# Side-chain swaps in a minibinder against a Kribbella SH3 domain-containing protein

The target is an SH3 domain-containing protein from Kribbella.

Target sequence: MSRLVNIGRVVAGTALAASSLAVINVSSAHAIDCSQSFPDNSPNSVLIAKPDSAYHTGPGAACAVKDHRSGQANILCYKFNEFGHRWFYARDLSTPNLTGWIWEGNTEGIAGVQPRRCGA

Starting binder sequence: QSRKERIMAEMRELLELIAKLQVKMDKAGGNAPTHLKNDFEEAMDEFLDVFKHLEPEDFEELVEMIIKIFKERGVSDEFIEKFLKVVRKEANA

Modelled complex:
């Protein structure tokens, strides 16, 4: 949640954007599906996230950020998005656990069993 | 929907994100949190890779979109000039 909740209320508000559901269909113009999830089969595949790395709702930087995490995560599967970027669907091991999509460039390496492609 | 339309839409989303992150980092005055820098780097890297799929004849349309979005979101002229320099360099590589 942005800082707008605390101070930006006075900024001027704002609006009734809630009434614009009719423009939602524009999202079909996106190349990347930002709402993908896959089963957690408890694999022995691990990545190390760089400090404060984003975990997203889907395999693209423009997909919403769920949270930022550091360190070890179990890799549940991987996928290449339409533009050739590898993304890991991973469960961060800190408390509380978080599952989401992390970009390969935000990882320092992979250990354990080689991860499988999502849907394979 | 055409391949060009998907490429331009993704770049538009990434440019909106890049602009938002840059404005936040500018307000932080050199003390930007690590997650902002990481998110910016991630968004920039993906933008440049999506850009590689763009046909040369669509480049000027992209430039117009960059300027429009960045100005609307309050990105500094200095950053806009640097960003366009990077994009033009990538277009010629």
């Amino acid at each position: 949640m942005s800082r707008l909740v605390n101070i930006g209320r006075v900024v001027a508000g704002t609006a009734l954007a809630a009434s614009s559901l009719a423009v939602i269909n524009v999202s079909s113009a996106h190349a990347i599906d930002c709402s993908q999830s896959f089963p957690d089969n408890s694999p022995n595949s691990v990545l190390i996230a760089k400090p404060d790395s984003a975990y997203h709702t889907g395999p693209g930087a423009a997909c919403a950020v769920k949270d930022h995490r550091s360190g070890q995560a179990n890799i549940l599967c991987y996928k290449f998005n339409e533009f050739g970027h590898r993304w890991f669907y991973a469960r961060d091991l800190s408390t509380p656990n978080l599952t989401g999509w992390i970009w390969e460039g935000n990882t320092e390496g992979i250990a354990g069993v080689q991860p499988r492609r999502c849907g394979a | 929907q055409s391949r060009k339309e998907r490429i331009m839409a993704e770049m538009r989303e990434l440019l909106e994100l890049i602009a938002k992150l840059q404005v936040k980092m500018d307000k932080a005055g050199g003390n930007a949190p690590t997650h902002l820098k990481n998110d910016f780097e991630e968004a920039m890297d993906e933008f440049l890779d999506v850009f590689k799929h763009l046909e040369p004849e669509d480049f000027e349309e992209l430039v117009e979109m960059i300027i429009k979005i960045f100005k609307e979101r309050g990105v500094s002229d200095e950053f806009i000039e640097k960003f366009l320099k990077v994009v033009r360099k990538e277009a010629n590589a």

Every structure and binding outcome here comes from prediction, and none has been measured.

## Helix 1 and the target's alanine pair

Problem: Leu14, on the binder's first helix, rests against target Ala61 and Ala62. What does the swap L14M do?

Solution: It is predicted to destabilize the complex severely. Met14 only grazes the two alanines, and the binder shifts, picking up a backbone hydrogen bond between its His35 and target Asp52 that does not make up the loss. Alanines offer a small, low surface, which branched leucine probably covers better than slender, flexible methionine. The starting design remains the parent sequence, on which the next candidate is built.

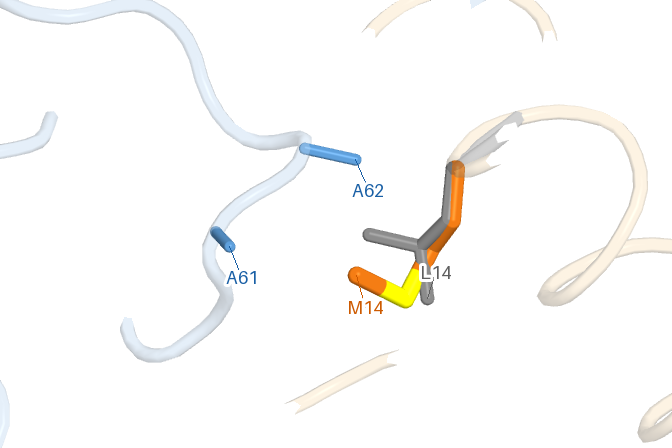
L14M beside target Ala61 and Ala62, with the old side chain in gray, the new one in orange and target residues in blue. Only one of the repeated predictions is pictured each time, with dashes for its possible hydrogen bonds; the text goes by what most predictions agree on, which may be fewer bonds.

## The middle of helix 2

Problem: Binder Glu46 lies against target Gly60, Ala61 and His85, and hydrogen bonds to His85 and the Ala61 backbone. How does E46I fare?

Solution: This swap is predicted to stabilize the complex. The glutamate's hydrogen bonds disappear, and in a shifted pose Ile46 settles against target Trp87 and Trp103. Binder Arg6 now also packs against target Glu82, and binder His35 gains a backbone hydrogen bond to target Asp52, while packing on target Ala62, Asp52 and His56 is lost.

A likely reading is that covering two tryptophans with a nonpolar group is worth more than hydrogen bonds made by a charge that must shed water to form them. E46I enters the parent sequence.

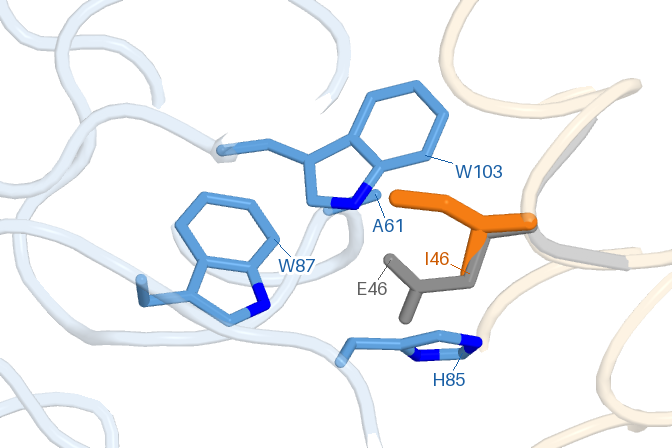
E46I with target Ala61, His85, Trp87 and Trp103.

## The rim and the outer surface

Problem: Binder Arg3 just reaches target Glu82. What follows when R3Q removes its positive charge?

Solution: Predicted stability stays about level. Gln3 has no lasting contact with the target, and the arginine's was probably too marginal to be missed. The parent sequence keeps Arg3.

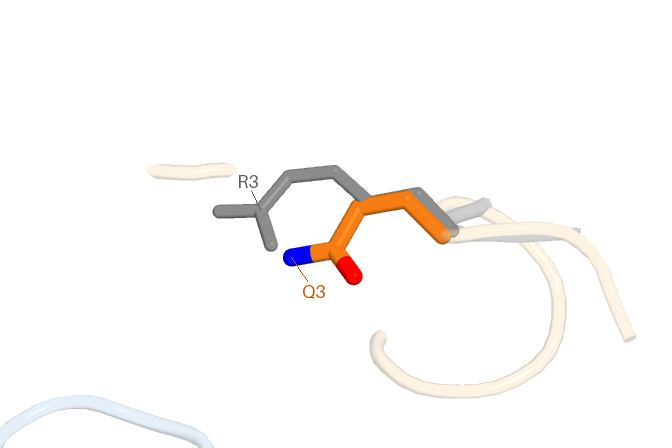
R3Q, with no target residue near enough to draw.

Problem: Binder His35 has a backbone hydrogen bond to target Asp52 and leans on target His68. Does H35K, which puts a positive charge near that aspartate, make a difference?

Solution: The complex is predicted to be about as stable as before. Lys35 lies along both target residues without the hydrogen bond, and the shifted pose brings binder His53 onto target Phe83. The exchange appears roughly even, and His35 stays.

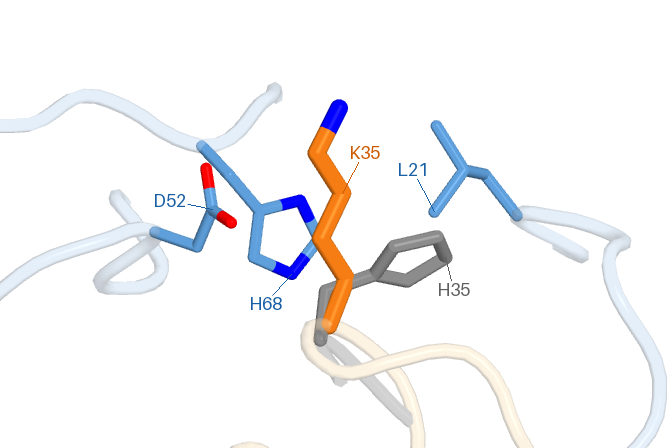
H35K with target Leu21, Asp52 and His68.

Problem: Binder Glu72, on helix 3, has no persistent partner on the target. What does E72Y bring?

Solution: It brings no appreciable change in predicted stability. Although the pose moves, Tyr72 finds no steady partner either, so its ring seems to have nothing to cover. The swap is set aside.

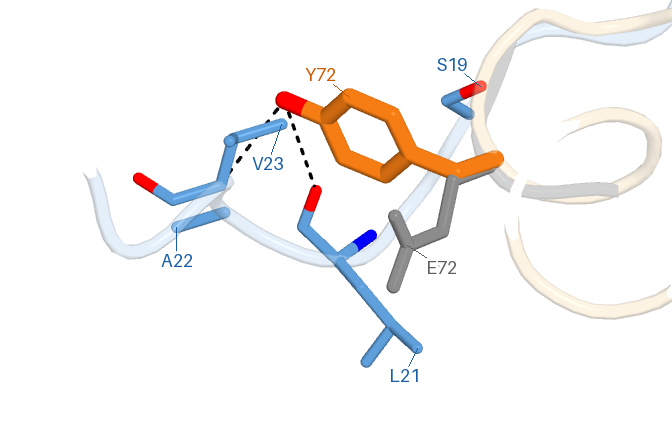
E72Y with target Ser19, Leu21, Ala22 and Val23.

## Back at the alanine pair

Problem: In the parent sequence, binder Leu14 touches target Ala61. What happens when L14A shortens it to a methyl group?

Solution: A large destabilization is predicted. The candidate cannot be placed on the target with confidence, so its contacts are unknown. Together with the methionine result, this suggests that leucine's particular size and shape matter, whether for meeting the target or for bracing the binder's own helices. Leu14 is retained.

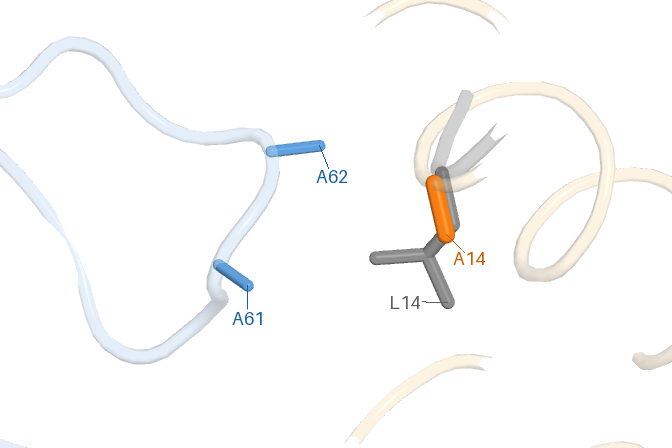
L14A laid onto the parent sequence's pose, beside target Ala61 and Ala62.

## Helix 4

Problem: Binder Arg88 makes no sustained contact with the target. How does the candidate with R88H compare?

Solution: It is predicted neither to stabilize nor to destabilize the complex. His88 is just as unengaged, though a change of pose sets binder His53 against target Phe83. The parent sequence is unchanged.

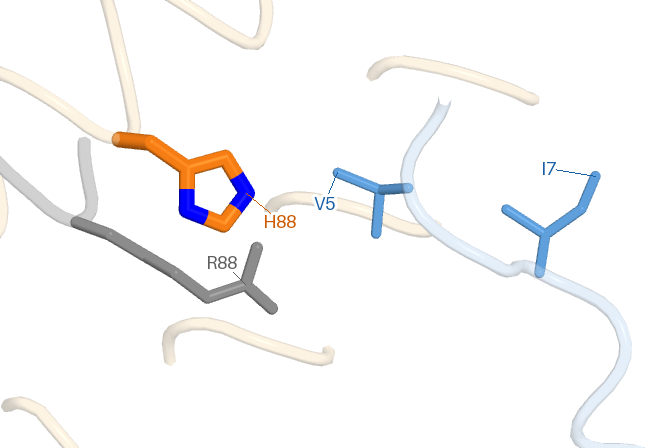
R88H with target Val5 and Ile7.

Problem: Binder Glu81 also lacks a regular target partner. What comes of reversing its charge with E81K?

Solution: Very little changes in computed stability. Lys81 stays free, but in the new pose binder Phe40 and Val86 touch target Ile7, and binder Lys82 touches target Val10. Extra contacts in a model need not mean a better design, and this swap is not carried forward.

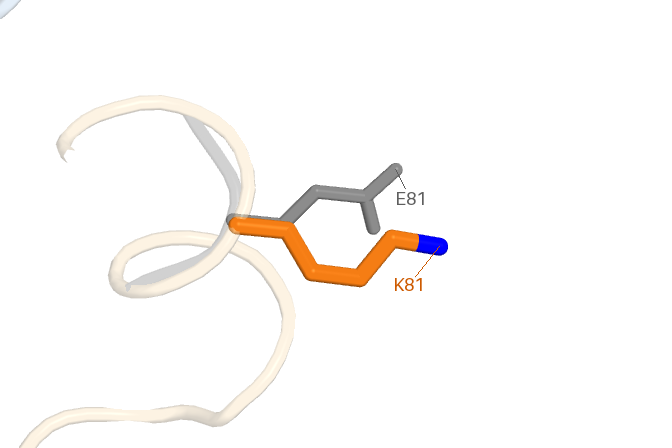
E81K, with no target residue within drawing range.

## The polar contacts of helix 2

Problem: Binder Asn38 hydrogen bonds to the backbone of target Pro51 and Asp52. What is the effect of N38D, which keeps nearly the same shape?

Solution: The swap is predicted to destabilize the complex sharply. Asparagine's amide can donate hydrogen bonds to backbone carbonyls, whereas aspartate's carboxylate cannot, and Asp38 also places a negative charge close to target Asp52. The binder moves, with its Glu42 leaving target Ala61 and its His53 meeting target Phe83. Lost bonding and repulsion probably both contribute, and Asn38 stays.

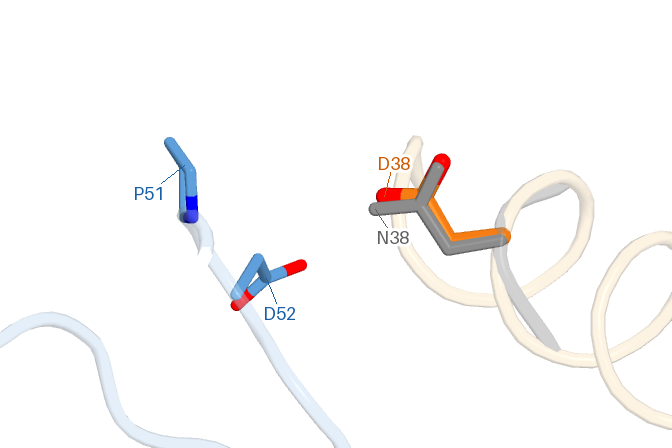
N38D with target Pro51 and Asp52.

Problem: Binder Glu42 hydrogen bonds to target His56 and Asn106 while lying against Ala61 and Trp103. How does the aromatic swap E42F do here?

Solution: The prediction is a heavily destabilized complex. Phe42 contacts target Ala61, Trp87 and Trp103 but makes no hydrogen bonds. Its neighbours rearrange too: binder Asp45 loses target Trp103, and binder Ile46 trades target Trp87 for His85.

The ring plausibly costs useful polar bonds while crowding the isoleucine off its tryptophan. What suits position 46 therefore need not suit a glutamate one turn away, and the parent sequence keeps Glu42.

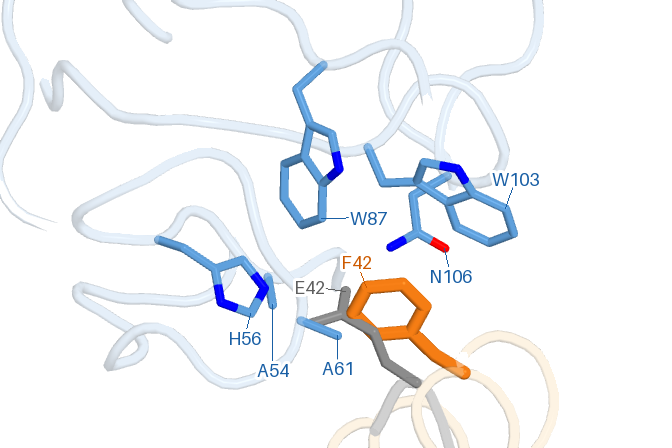
E42F with target Ala54, His56, Ala61, Trp87, Trp103 and Asn106.

## Around the periphery

Problem: Binder Glu64, on helix 3, holds no steady contact with the target. Does the nonpolar swap E64L matter?

Solution: Predicted stability is essentially unchanged. The pose shifts without giving Leu64 a lasting contact, so the added hydrophobic surface apparently goes unused. Glu64 remains.

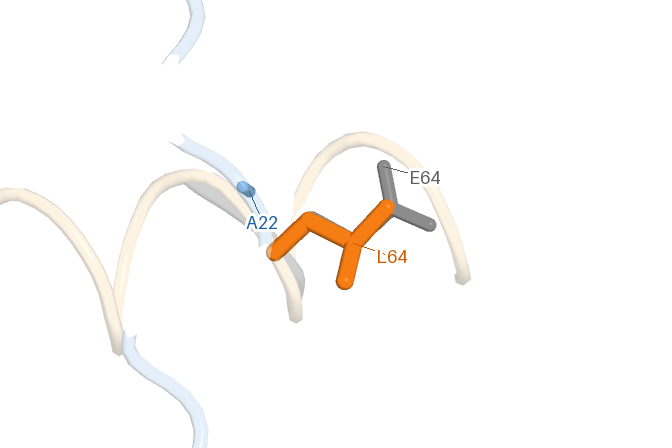
E64L with target Ala22.

Problem: Binder Thr34, near the start of helix 2, brushes target Asp52. What about T34N?

Solution: This candidate is predicted to be about even with the parent sequence. Asn34 likewise only skims the aspartate. As the pose adjusts, binder His35 loses its backbone hydrogen bond to target Asp52 and binder His53 comes to rest on target Phe83. Thr34 is kept.

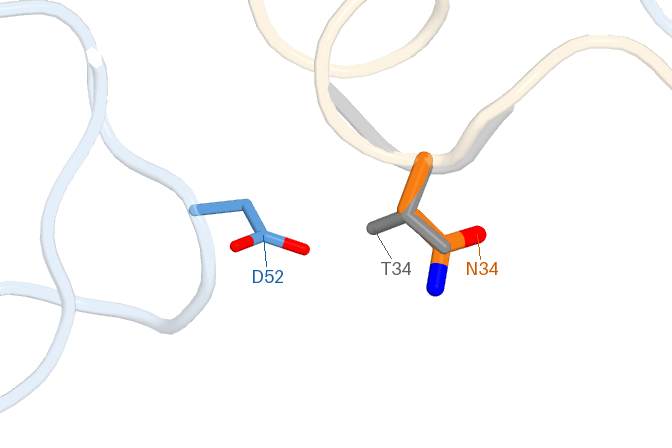
T34N with target Asp52.

Problem: E81R puts a long, positively charged arginine on binder helix 4. How does the complex respond?

Solution: Its modelled stability hardly moves. Like the glutamate, Arg81 has no consistent target contact. In the altered pose binder Glu10 slips off target Ile32, at no evident cost, and the swap is not adopted.

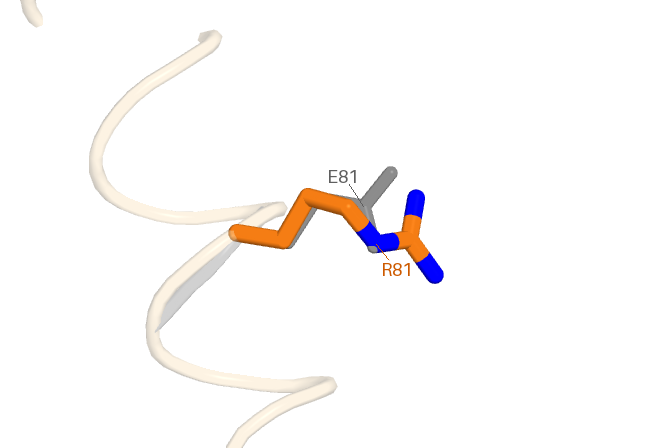
E81R, with no target residue close enough to show.

Problem: E81I instead removes the charge at that binder position altogether. What is the result?

Solution: The prediction is again neutral. Ile81 finds no steady partner despite a shift in pose. With negative, positive and nonpolar side chains faring alike, position 81 seems to have little say in binding, and it stays glutamate.

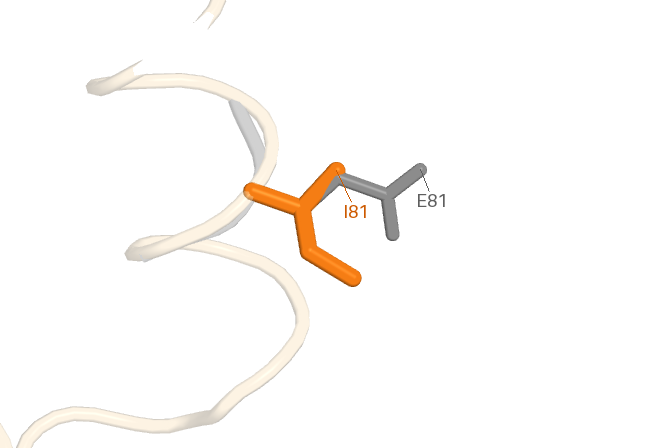
E81I, with no target residue near enough to appear.

Problem: Binder Asp77, also on helix 4, has no settled target contact. Does the extra reach of D77E change anything?

Solution: No real gain or loss of stability is predicted. The pose differs, but one more methylene group gives Glu77 no dependable contact. The parent sequence retains Asp77.

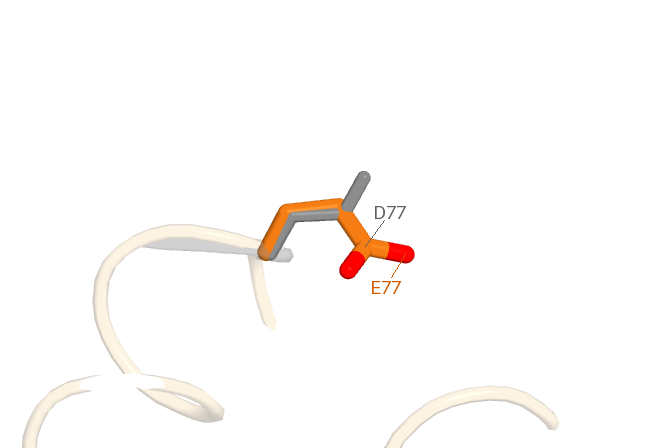
D77E, with no target residue in drawing distance.

## The end of helix 2

Problem: In the parent sequence, binder His53 makes only glancing contact with target Phe83. How does H53Q turn out?

Solution: Glutamine is predicted to stabilize the complex. In an adjusted pose, Gln53 both lies against Phe83 and hydrogen bonds to its backbone. Several earlier candidates bring His53 onto Phe83 with no net benefit, which hints that the hydrogen bond from the flexible amide is the useful addition. H53Q joins E46I in the parent sequence.

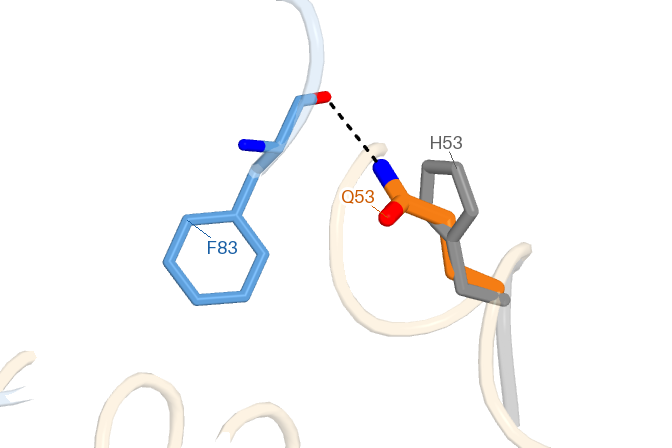
H53Q with target Phe83.

## Helix 1 beside target His30

Problem: Binder Glu13 rests on target His30 and hydrogen bonds to it. What does the shorter, neutral side chain of E13N do?

Solution: It leaves predicted stability about where it is. Asn13 gives up His30 and only brushes target Ile24, Ala31 and Ala62, while binder Asp49 no longer packs against target His85 in the shifted pose. The contacts do not explain why these losses cost so little. Glu13 stays.

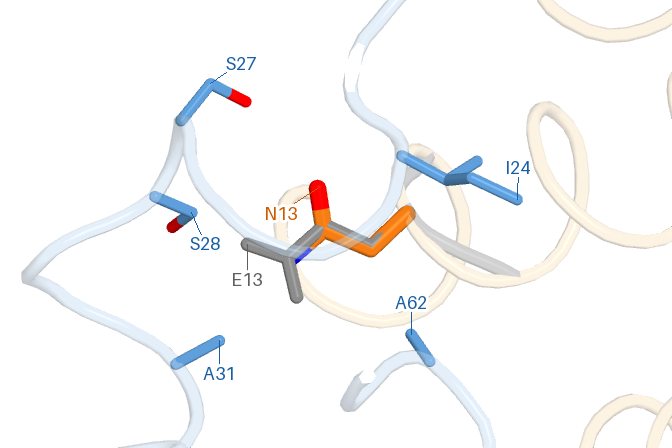
E13N with target Ile24, Ser27, Ser28, Ala31 and Ala62.

## The whole interface

The best design carries E46I and H53Q. It is predicted to form a much more stable complex than the starting binder, and its interface is modelled with confidence.

Final binder sequence: QSRKERIMAEMRELLELIAKLQVKMDKAGGNAPTHLKNDFEEAMDIFLDVFKQLEPEDFEELVEMIIKIFKERGVSDEFIEKFLKVVRKEANA

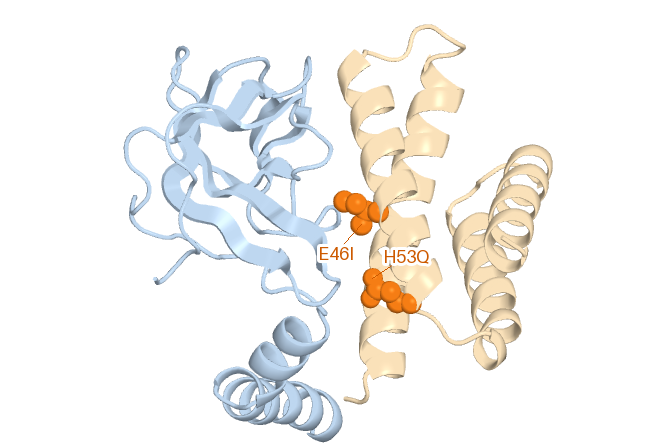
The final complex, with the target in pale blue, the binder in pale orange and the side chains changed by E46I and H53Q as orange spheres.

The predictions favor a binder whose second helix presents a nonpolar patch between well-placed polar groups. At binder position 46 they prefer isoleucine to glutamate, facing target Trp87 and Trp103. On one side they favor glutamate at 42, bonded to target His56 and Asn106, and asparagine at 38, bonded to the backbone of target Pro51 and Asp52. On the other they favor glutamine at 53, which reaches the backbone of target Phe83. On helix 1, leucine at 14 suits the spot beside target Ala61 far better than methionine or alanine.

The final model also pairs binder Arg3 and Arg6 with target Glu82, binder Asp39 with target His68, binder Asp45 with target Trp103, binder Asp49 with target His85, and binder Glu10 and Val50 with target Phe83. Of these only Arg3 is tested, with little effect, so the needs of the others remain open.

The predictions argue against a negative charge at binder position 38, an aromatic ring in place of Glu42, and trimming or reshaping Leu14. The swaps tried at rim positions 3, 13, 34 and 35, and on helices 3 and 4, make little difference to predicted binding.